Reading a nanobody interface with a BrnT family toxin

The target is a BrnT family toxin from Alphaproteobacteria, and the chain used here may be one domain of the protein. The site combines an exposed strand near the N terminus, flanked by charged side chains, with a largely hydrophobic surface on the neighbouring helices and loops.

Target sequence: MDTPVDFEWDGGKAAANLAKHNVSFPFAAAVFLDPERVEFDASHDGDGEERRKAVGQIGPRLFTVVFTLRGDRVRLISARRSNRSEERRYGTC

Starting nanobody: EVQLVESGGGVVQPGGSLRLSCAASGFTISDYYMYWYRQAAGIERELIASIDNNGIRAYVDSVKGRFTISRDNSENTMYLQMNSLRAEDTGLYYCASSNDYLTPMTLIPDYWGQGTLVTVSS

Predicted structure:
């Protein structure tokens, strides 16, 4: 029994991500419904905020989402189709 | 025929609350992505909240924590509860949907409502 987690985004970043990757954040949030998704650290030096990456399935394809946790919300930072390296991570037992 | 009809707009003081409704006909709202957009004078419509077919809710920074998107499947109606309203929330509020015909991945809504005006003024 999971209570739905709310998501949030910066409007400018969402628009830029859509233009660059053709992936909307409302769509990409569904990565978090994949119980088989793989999450790992994606923090950069100097950010002051822990960033994470999730690789998960939406329909027949894998997507990679960069996010951070803000209290009870997930903040979406970027989203795109997964690359081959990320796909291999998803397939690792 | 698909129709989306917004209601609940009005004039309210800063700090006040409003609840917008989006009554849908011609489709079942729980099967699709549903959105609220806002348009202030002189700028393009911006997506402010979404609820997908799985019930996942998402919000832009400017409304997070103050606005809540929800739906009532028995009424086939989507809502936007707006609390702690600010002057910058003034604008036309539109509901929109992405149906199965087009994917929500590209964020191109298939249907739009007519808009309901929210004015936040002292």
């Amino acid at each position: 029994m999971d209570t739905p987690v709310d998501f949030e985004w910066d409007g400018g970043k969402a628009a830029a991500n859509l233009a660059k990757h053709n992936v909307s954040f409302p769509f990409a949030a569904a990565v978090f419904l994949d119980p088989e998704r793989v999450e790992f650290d994606a923090s950069h030096d100097g950010d002051g905020e822990e960033r994470r990456k999730a690789v998960g399935q939406i329909g027949p394809r894998l997507f990679t989402v960069v996010f951070t946790l803000r209290g009870d919300r997930v903040r979406l930072i970027s989203a795109r189709r997964s690359n081959r390296s990320e796909e291999r991570r998803y397939g690792t037992c | 025929e698909v129709q989306l009809v917004e209601s609940g707009g009005g004039v309210v003081q800063p700090g006040g609350s409003l609840r917008l409704s989006c009554a849908a006909s011609g489709f079942t709202i729980s099967d699709y992505y549903m959105y609220w957009y806002r348009q202030a004078a002189g700028i393009e419509r911006e997506l402010i909240a979404s609820i997908d077919n799985n019930g996942i809710r998402a919000y832009v920074d400017s409304v997070k924590g103050r606005f809540t998107i929800s739906r009532d499947n028995s009424e086939n109606t989507m809502y936007l509860q707006m609390n702690s309203l600010r002057a910058e929330d003034t604008g036309l509020y539109y509901c929109a949907s992405s149906n199965d015909y087009l994917t929500p991945m590209t964020l191109i809504p298939d249907y739009w409502g007519q808009g309901t005006l929210v004015t936040v003024s002292s």

Residues are numbered sequentially along each chain, not by an antibody scheme. Every structure and binding effect described here is computed rather than measured.

At the start, binder R57, Y59 and D61 form backbone hydrogen bonds with the target strand at F7 and W9. In the binder's CDR3 loop, M105 lies against target V23, F27 and F63. Replacements are always in the binder, and each variant is compared with the working design, the best one so far.

Pick the right word for the predicted binding of the A58V, L107Y variant: stronger or weaker?

Result: Much weaker, so the starting design stays. Binder A58, in CDR2, rests against target F7 and W9, and L107, in CDR3, against target L18 and S24. The variant cannot be placed reliably on the target, so its contacts are unknown. Both side chains grow, and either might crowd the interface.

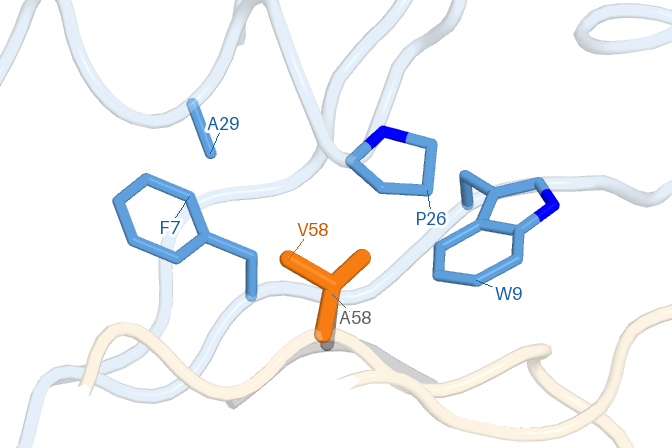
A58V is shown near target F7, W9, P26 and A29, with the old side chain gray, the new one orange and target residues blue. Dashes in these pictures mark polar contacts in a single prediction; only those that persist from model to model count as bonds in the text.

Are A58G and L102E likely to make the binder stickier toward the target?

Result: Yes, it is predicted to be far stickier, and both replacements enter the working design. Without alanine's methyl group, binder G58 only grazes target F7 and W9, which may let the paired backbones settle more comfortably. In CDR3, L102 has no lasting partner, whereas E102 forms a salt bridge with target R61. This variant cannot separate the two effects.

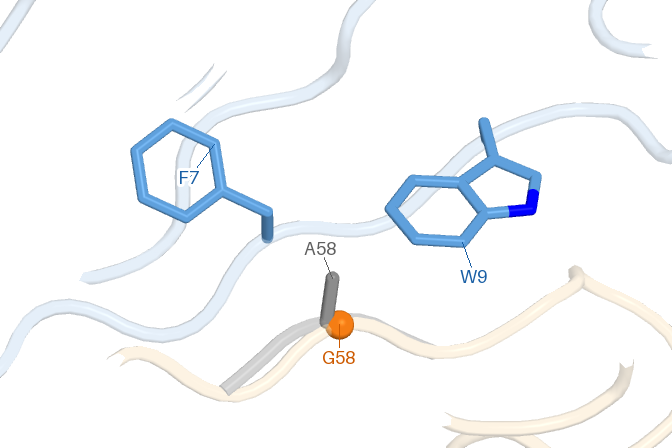
A58G is shown beside target F7 and W9.

Would you expect I56L with P104I to destabilise the binder–target complex?

Result: No, the complex is predicted to be stabilised, and both replacements are carried forward. Binder L56 covers the same hydrophobic patch as isoleucine, target F7, A29 and L33. I104 keeps the backbone hydrogen bond to target S24 and adds contact with F27, while binder Y101 gains a hydrogen bond to the backbone of target I58. Removing proline may let CDR3 settle differently, though neither replacement is tested alone.

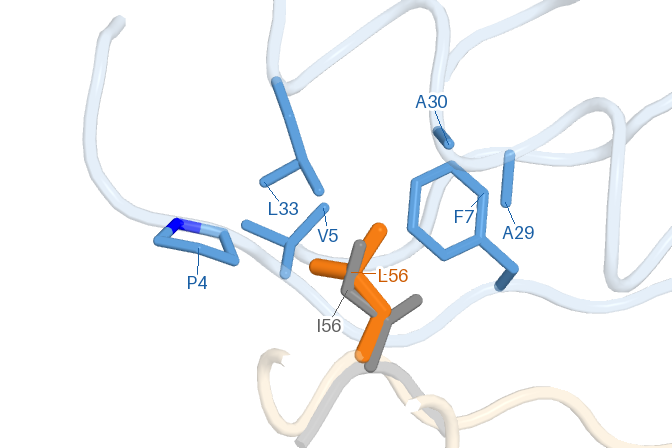
I56L is shown among target V5, F7, A29, A30 and L33.

After Y33W and Y101F, how well does this binder bind?

Result: By prediction, about as well as before, so neither is kept. In CDR1, W33 presses on target P26, F27 and A30, which Y33 only brushes. Binder F101 retains tyrosine's contacts with target F27, I58, P60 and R61 and adds F63, but lacks the hydroxyl that bonds to I58. Gains and losses may cancel, or all may be small.

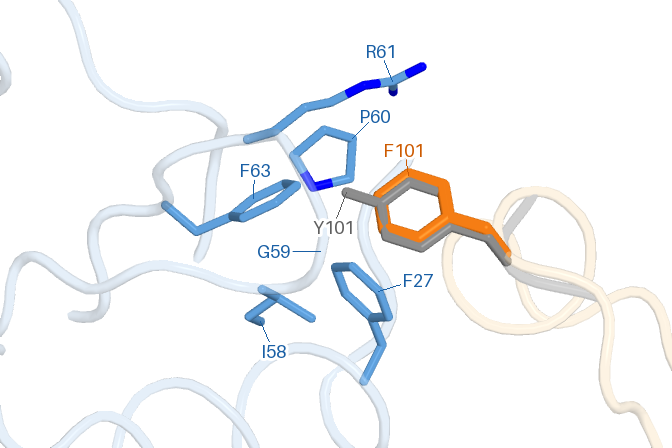
Y101F is shown with target F27, I58, P60, R61 and F63.

Rate L56F with E102Y as positive, negative, or null for predicted affinity.

Result: Null, most likely, and the working design stands. Binder F56 extends leucine's reach to target P4, V5 and F32, while Y102 trades the salt bridge with target R61 for a glancing contact. The patch around binder position 56 appears to have room for a ring.

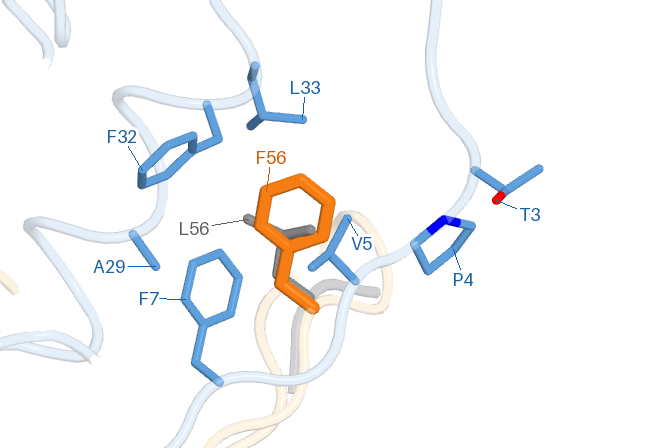
L56F is shown against target P4, V5, F7, A29, F32 and L33.

Hypothetically, would E102L and I104L make this binder worse at binding the target or better?

Result: Neither better nor worse in the model, and the pair is set aside. Binder L102 loses the salt bridge to target R61. L104 loses contact with target F27 but keeps its backbone bond to S24. Neither lost interaction therefore seems essential, although each arrived with an improvement.

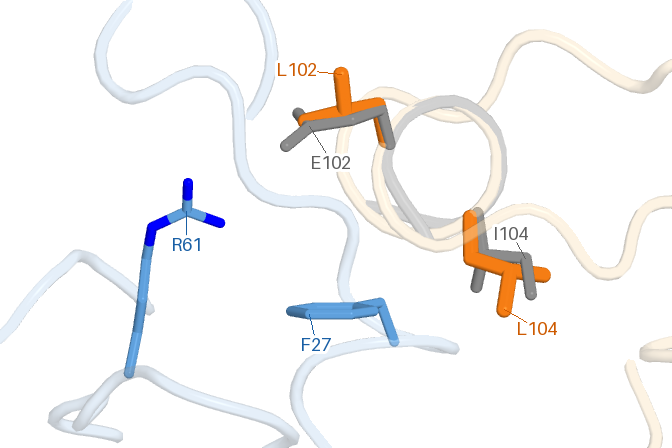
I104L and E102L are shown with target F27 and R61.

Which word fits the predicted binding of the D52M, L107T variant: stronger or weaker?

Result: Weaker, so both are dropped. In CDR2, D52 only skims target L33, whereas M52 rests on A30. Binder T107 hydrogen-bonds to target S24 but gives up leucine's packing against L18 and S24. Elsewhere, binder Y35 leaves target P26, and binder K64 nears the similarly charged target R73. A new polar bond may be poor compensation for lost hydrophobic contact, but either replacement could be responsible.

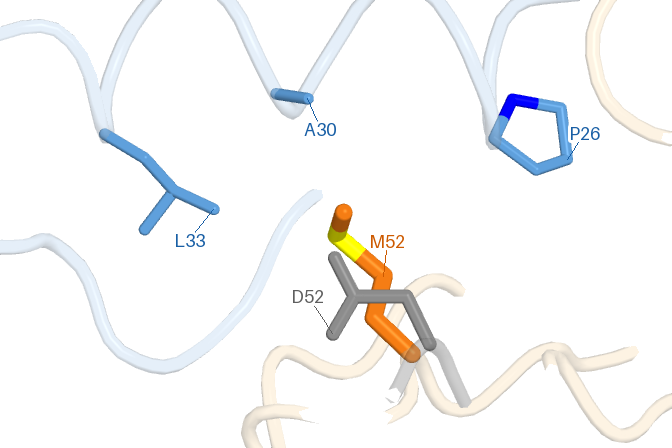
D52M is shown near target P26, A30 and L33.

Are Y33M and Y35I likely to make the binder stickier?

Result: No, predicted binding is essentially unchanged, and neither CDR1 replacement is adopted. M33 meets target P26 more firmly than tyrosine does, while I35 and the binder's framework residue L47 lose touch with it. The target proline can apparently be covered in more than one way.

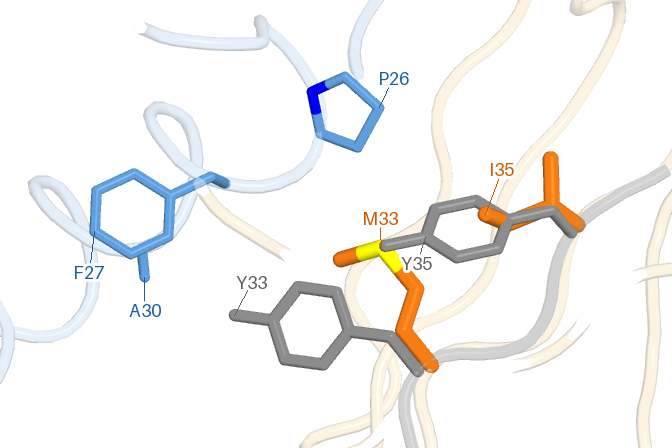
Y33M and Y35I are shown with target P26, F27 and A30.

Would you expect E102D with I108T to destabilise the complex?

Result: No, modelled stability stays about the same, and the working design is retained. The shorter D102 keeps its negative charge but scarcely reaches target R61, again suggesting a dispensable salt bridge. CDR3 position 108 makes no persistent target contact as either isoleucine or threonine.

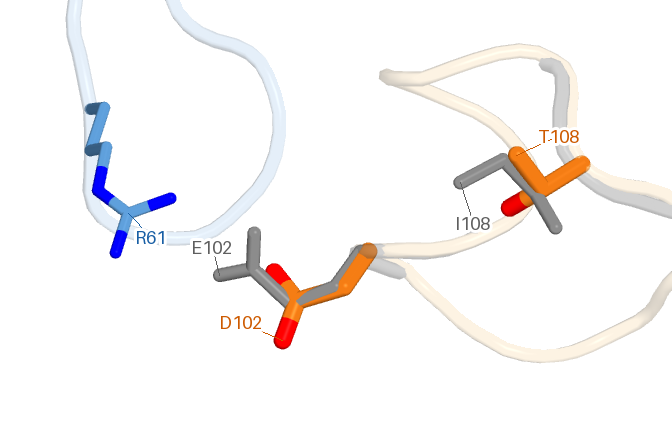
E102D and I108T are shown with target R61.

After R57E and M105T, how well is this binder expected to bind?

Result: Far less well, and the variant is discarded. It has no dependable bound arrangement, so only the old contacts offer clues. Binder R57 forms a salt bridge with target D6, which glutamate would tend to repel. Threonine is probably too short to fill methionine's place among target V23, F27 and F63. Either change, or both, could explain the loss.

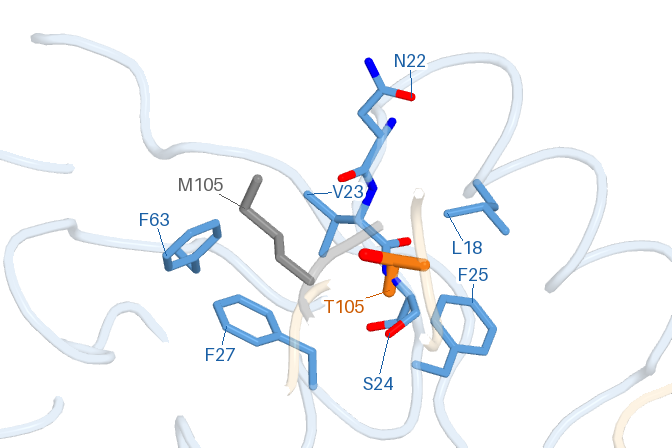
M105T is shown near target V23, S24, F27 and F63, with the variant laid onto the earlier design's pose.

Is L56K with Y59V positive, negative, or null for predicted affinity?

Result: Strongly negative, most likely, so neither is kept. Again no trustworthy complex emerges. Lysine would bring a charge to the hydrophobic patch of target F7, A29 and L33. Valine replaces a binder tyrosine that leans on target D6 and pairs with the backbone of F7 and W9. Burying the charge is a plausible cost, but disturbed strand pairing is also possible.

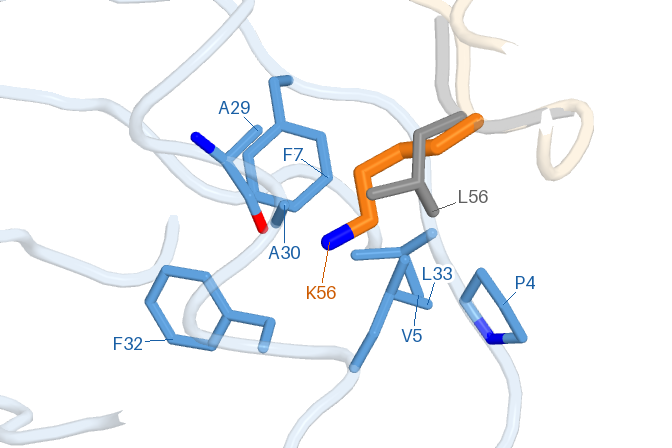
L56K is shown near target F7, A29 and L33, with the variant superimposed on the earlier design's pose.

Hypothetically, would Y59M and T106W make binding worse or better?

Result: Neither, as computed, so the working design stays. Binder M59 preserves the backbone bonds to target F7 and W9, although neither it nor R57 now packs against target D6. In CDR3, W106 lies against target N22, which threonine only brushes, and binder M105 loses a hydrogen bond to target S24. The strand pairing does not seem to require tyrosine.

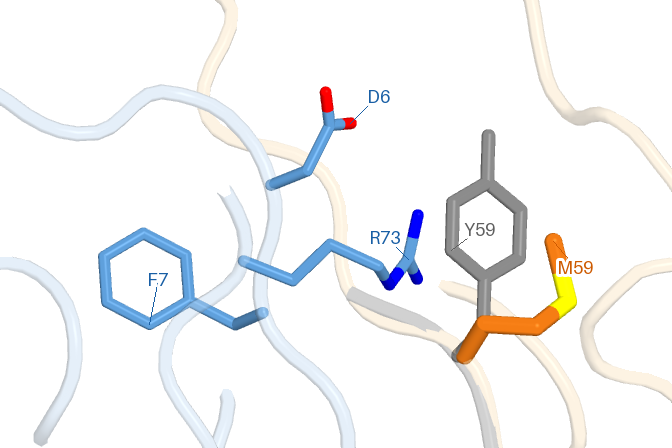
Y59M is shown with target D6, F7 and R73.

Pick the word for the G58A, L107T variant's predicted binding: stronger or weaker?

Result: Weaker, and both are rejected. Binder A58 regains contact with target F7 and W9, and binder L47 with W9. T107 again exchanges leucine's packing for a hydrogen bond to target S24, and binder Y35 again leaves target P26. Both variants containing L107T fare worse, which casts suspicion on it without isolating it.

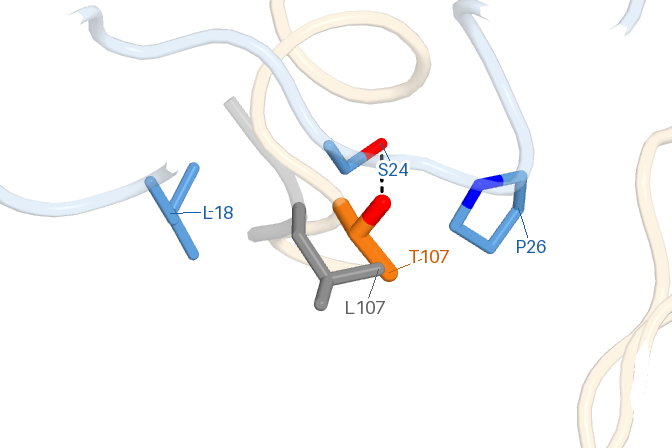
L107T is shown beside target L18, S24 and P26.

Are Y33L and G58L likely to make the binder stickier toward the target?

Result: No, it is predicted to be less sticky, and the working design holds. Binder L33 settles on target P26, L58 reaches target F7, W9, F25, P26 and A29, and binder L47 picks up W9. These added contacts do not explain the decline. One possibility is that bulk at position 58 strains the neighbouring backbone pairing.

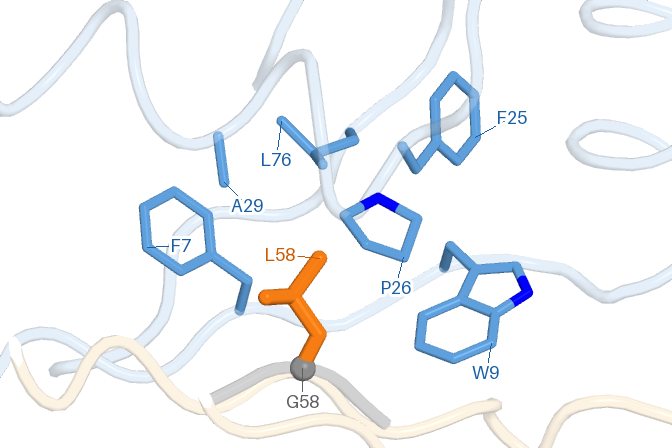
G58L is shown among target F7, W9, F25, P26 and A29.

Would you expect Y33V with R57T to destabilise the complex?

Result: No, its predicted stability is about the same, and neither is carried forward. Binder V33 loses tyrosine's faint contacts. T57 replaces the salt bridge to target D6 with a hydrogen bond, keeps the backbone bond to F7 and adds one to V5. A neutral polar partner for D6 thus appears sufficient.

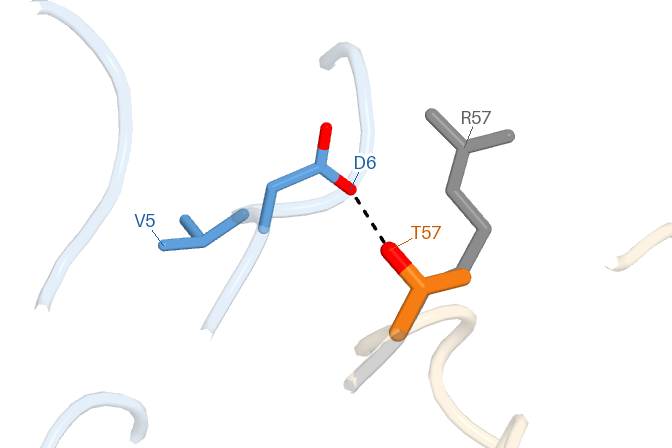
R57T is shown with target V5 and D6.

After Y35H and R57P, how well is this binder predicted to bind?

Result: Probably less well than before, so both are dropped. Binder H35 loses contact with target P26. P57 still touches target D6 and bonds to the backbone of F7, but offers D6 no polar side chain. Binder N54 also loses target L33, and binder L56 loses target A29. Proline may distort CDR2, though histidine could share the blame.

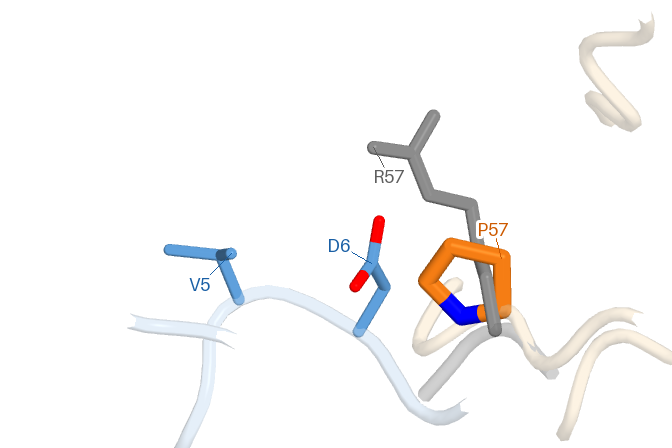
R57P is shown with target V5 and D6.

Rate I104P with L107F as positive, negative, or null for predicted affinity.

Result: Negative, most likely, and neither is adopted. Binder P104 touches target F27 but loses the backbone bond to S24, while F107 keeps leucine's partners, target L18 and S24. Binder Y101 loses its packing on target F27 and I58 and its hydrogen bond to I58. The stiffer proline or the larger ring may shift CDR3 as a whole.

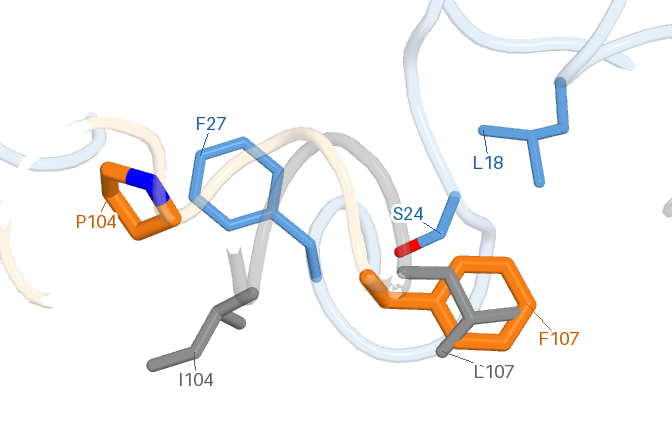
L107F and I104P are shown near target L18, S24 and F27.

Hypothetically, would L56F and Y59Q make this binder worse or better?

Result: Neither, by prediction, so the working design remains. Binder F56 adds target V5 to leucine's contacts. Q59 keeps the backbone bonds to target F7 and W9, while both it and binder R57 stop packing against target D6. As with methionine at position 59, preserved backbone pairing may be what matters.

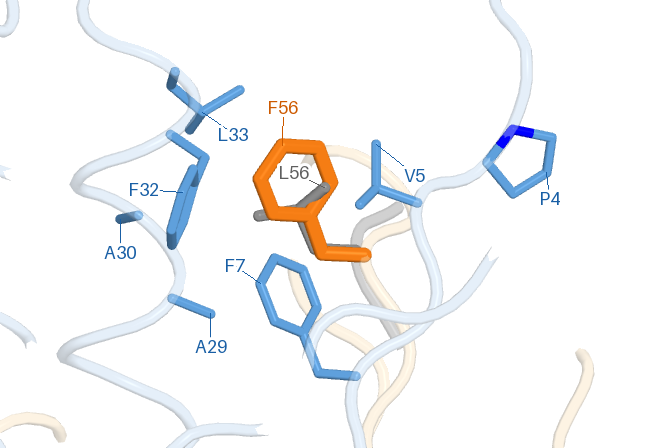
L56F is shown with target V5, F7, A29 and L33.

The best design overall carries I56L, A58G, L102E and P104I. It is predicted to bind far better than the start, and its interface is modelled with confidence.

Final nanobody: EVQLVESGGGVVQPGGSLRLSCAASGFTISDYYMYWYRQAAGIERELIASIDNNGLRGYVDSVKGRFTISRDNSENTMYLQMNSLRAEDTGLYYCASSNDYETIMTLIPDYWGQGTLVTVSS

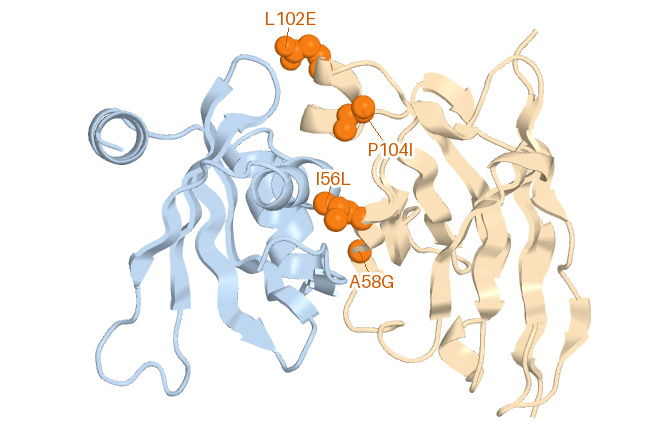
The whole final complex is shown with the target pale blue, the binder pale orange and the side chains that differ from the start as orange spheres.

The predictions favor a binder whose backbone at positions 57, 59 and 61 pairs with target F7 and W9, with glycine at binder position 58. Position 56 suits a hydrophobic side chain, such as leucine or phenylalanine, facing target F7, A29 and L33. Position 57 suits arginine or threonine as a partner for target D6, and position 59 accepts tyrosine, methionine or glutamine. Salt bridges from binder D61 and K64 to target R75 and E8 are present but untested.

In CDR3, the favored arrangement has an aromatic residue at 101, isoleucine or leucine at 104, methionine at 105 against target V23, F27 and F63, and leucine at 107 against target L18. Binder positions 33 and 102 are comparatively forgiving. Because replacements come in pairs, the cautions are provisional, but the predictions lean against added bulk at 58, lysine at 56, glutamate or proline at 57, valine at 59, proline at 104, a short polar residue at 105, and threonine or an aromatic ring at 107.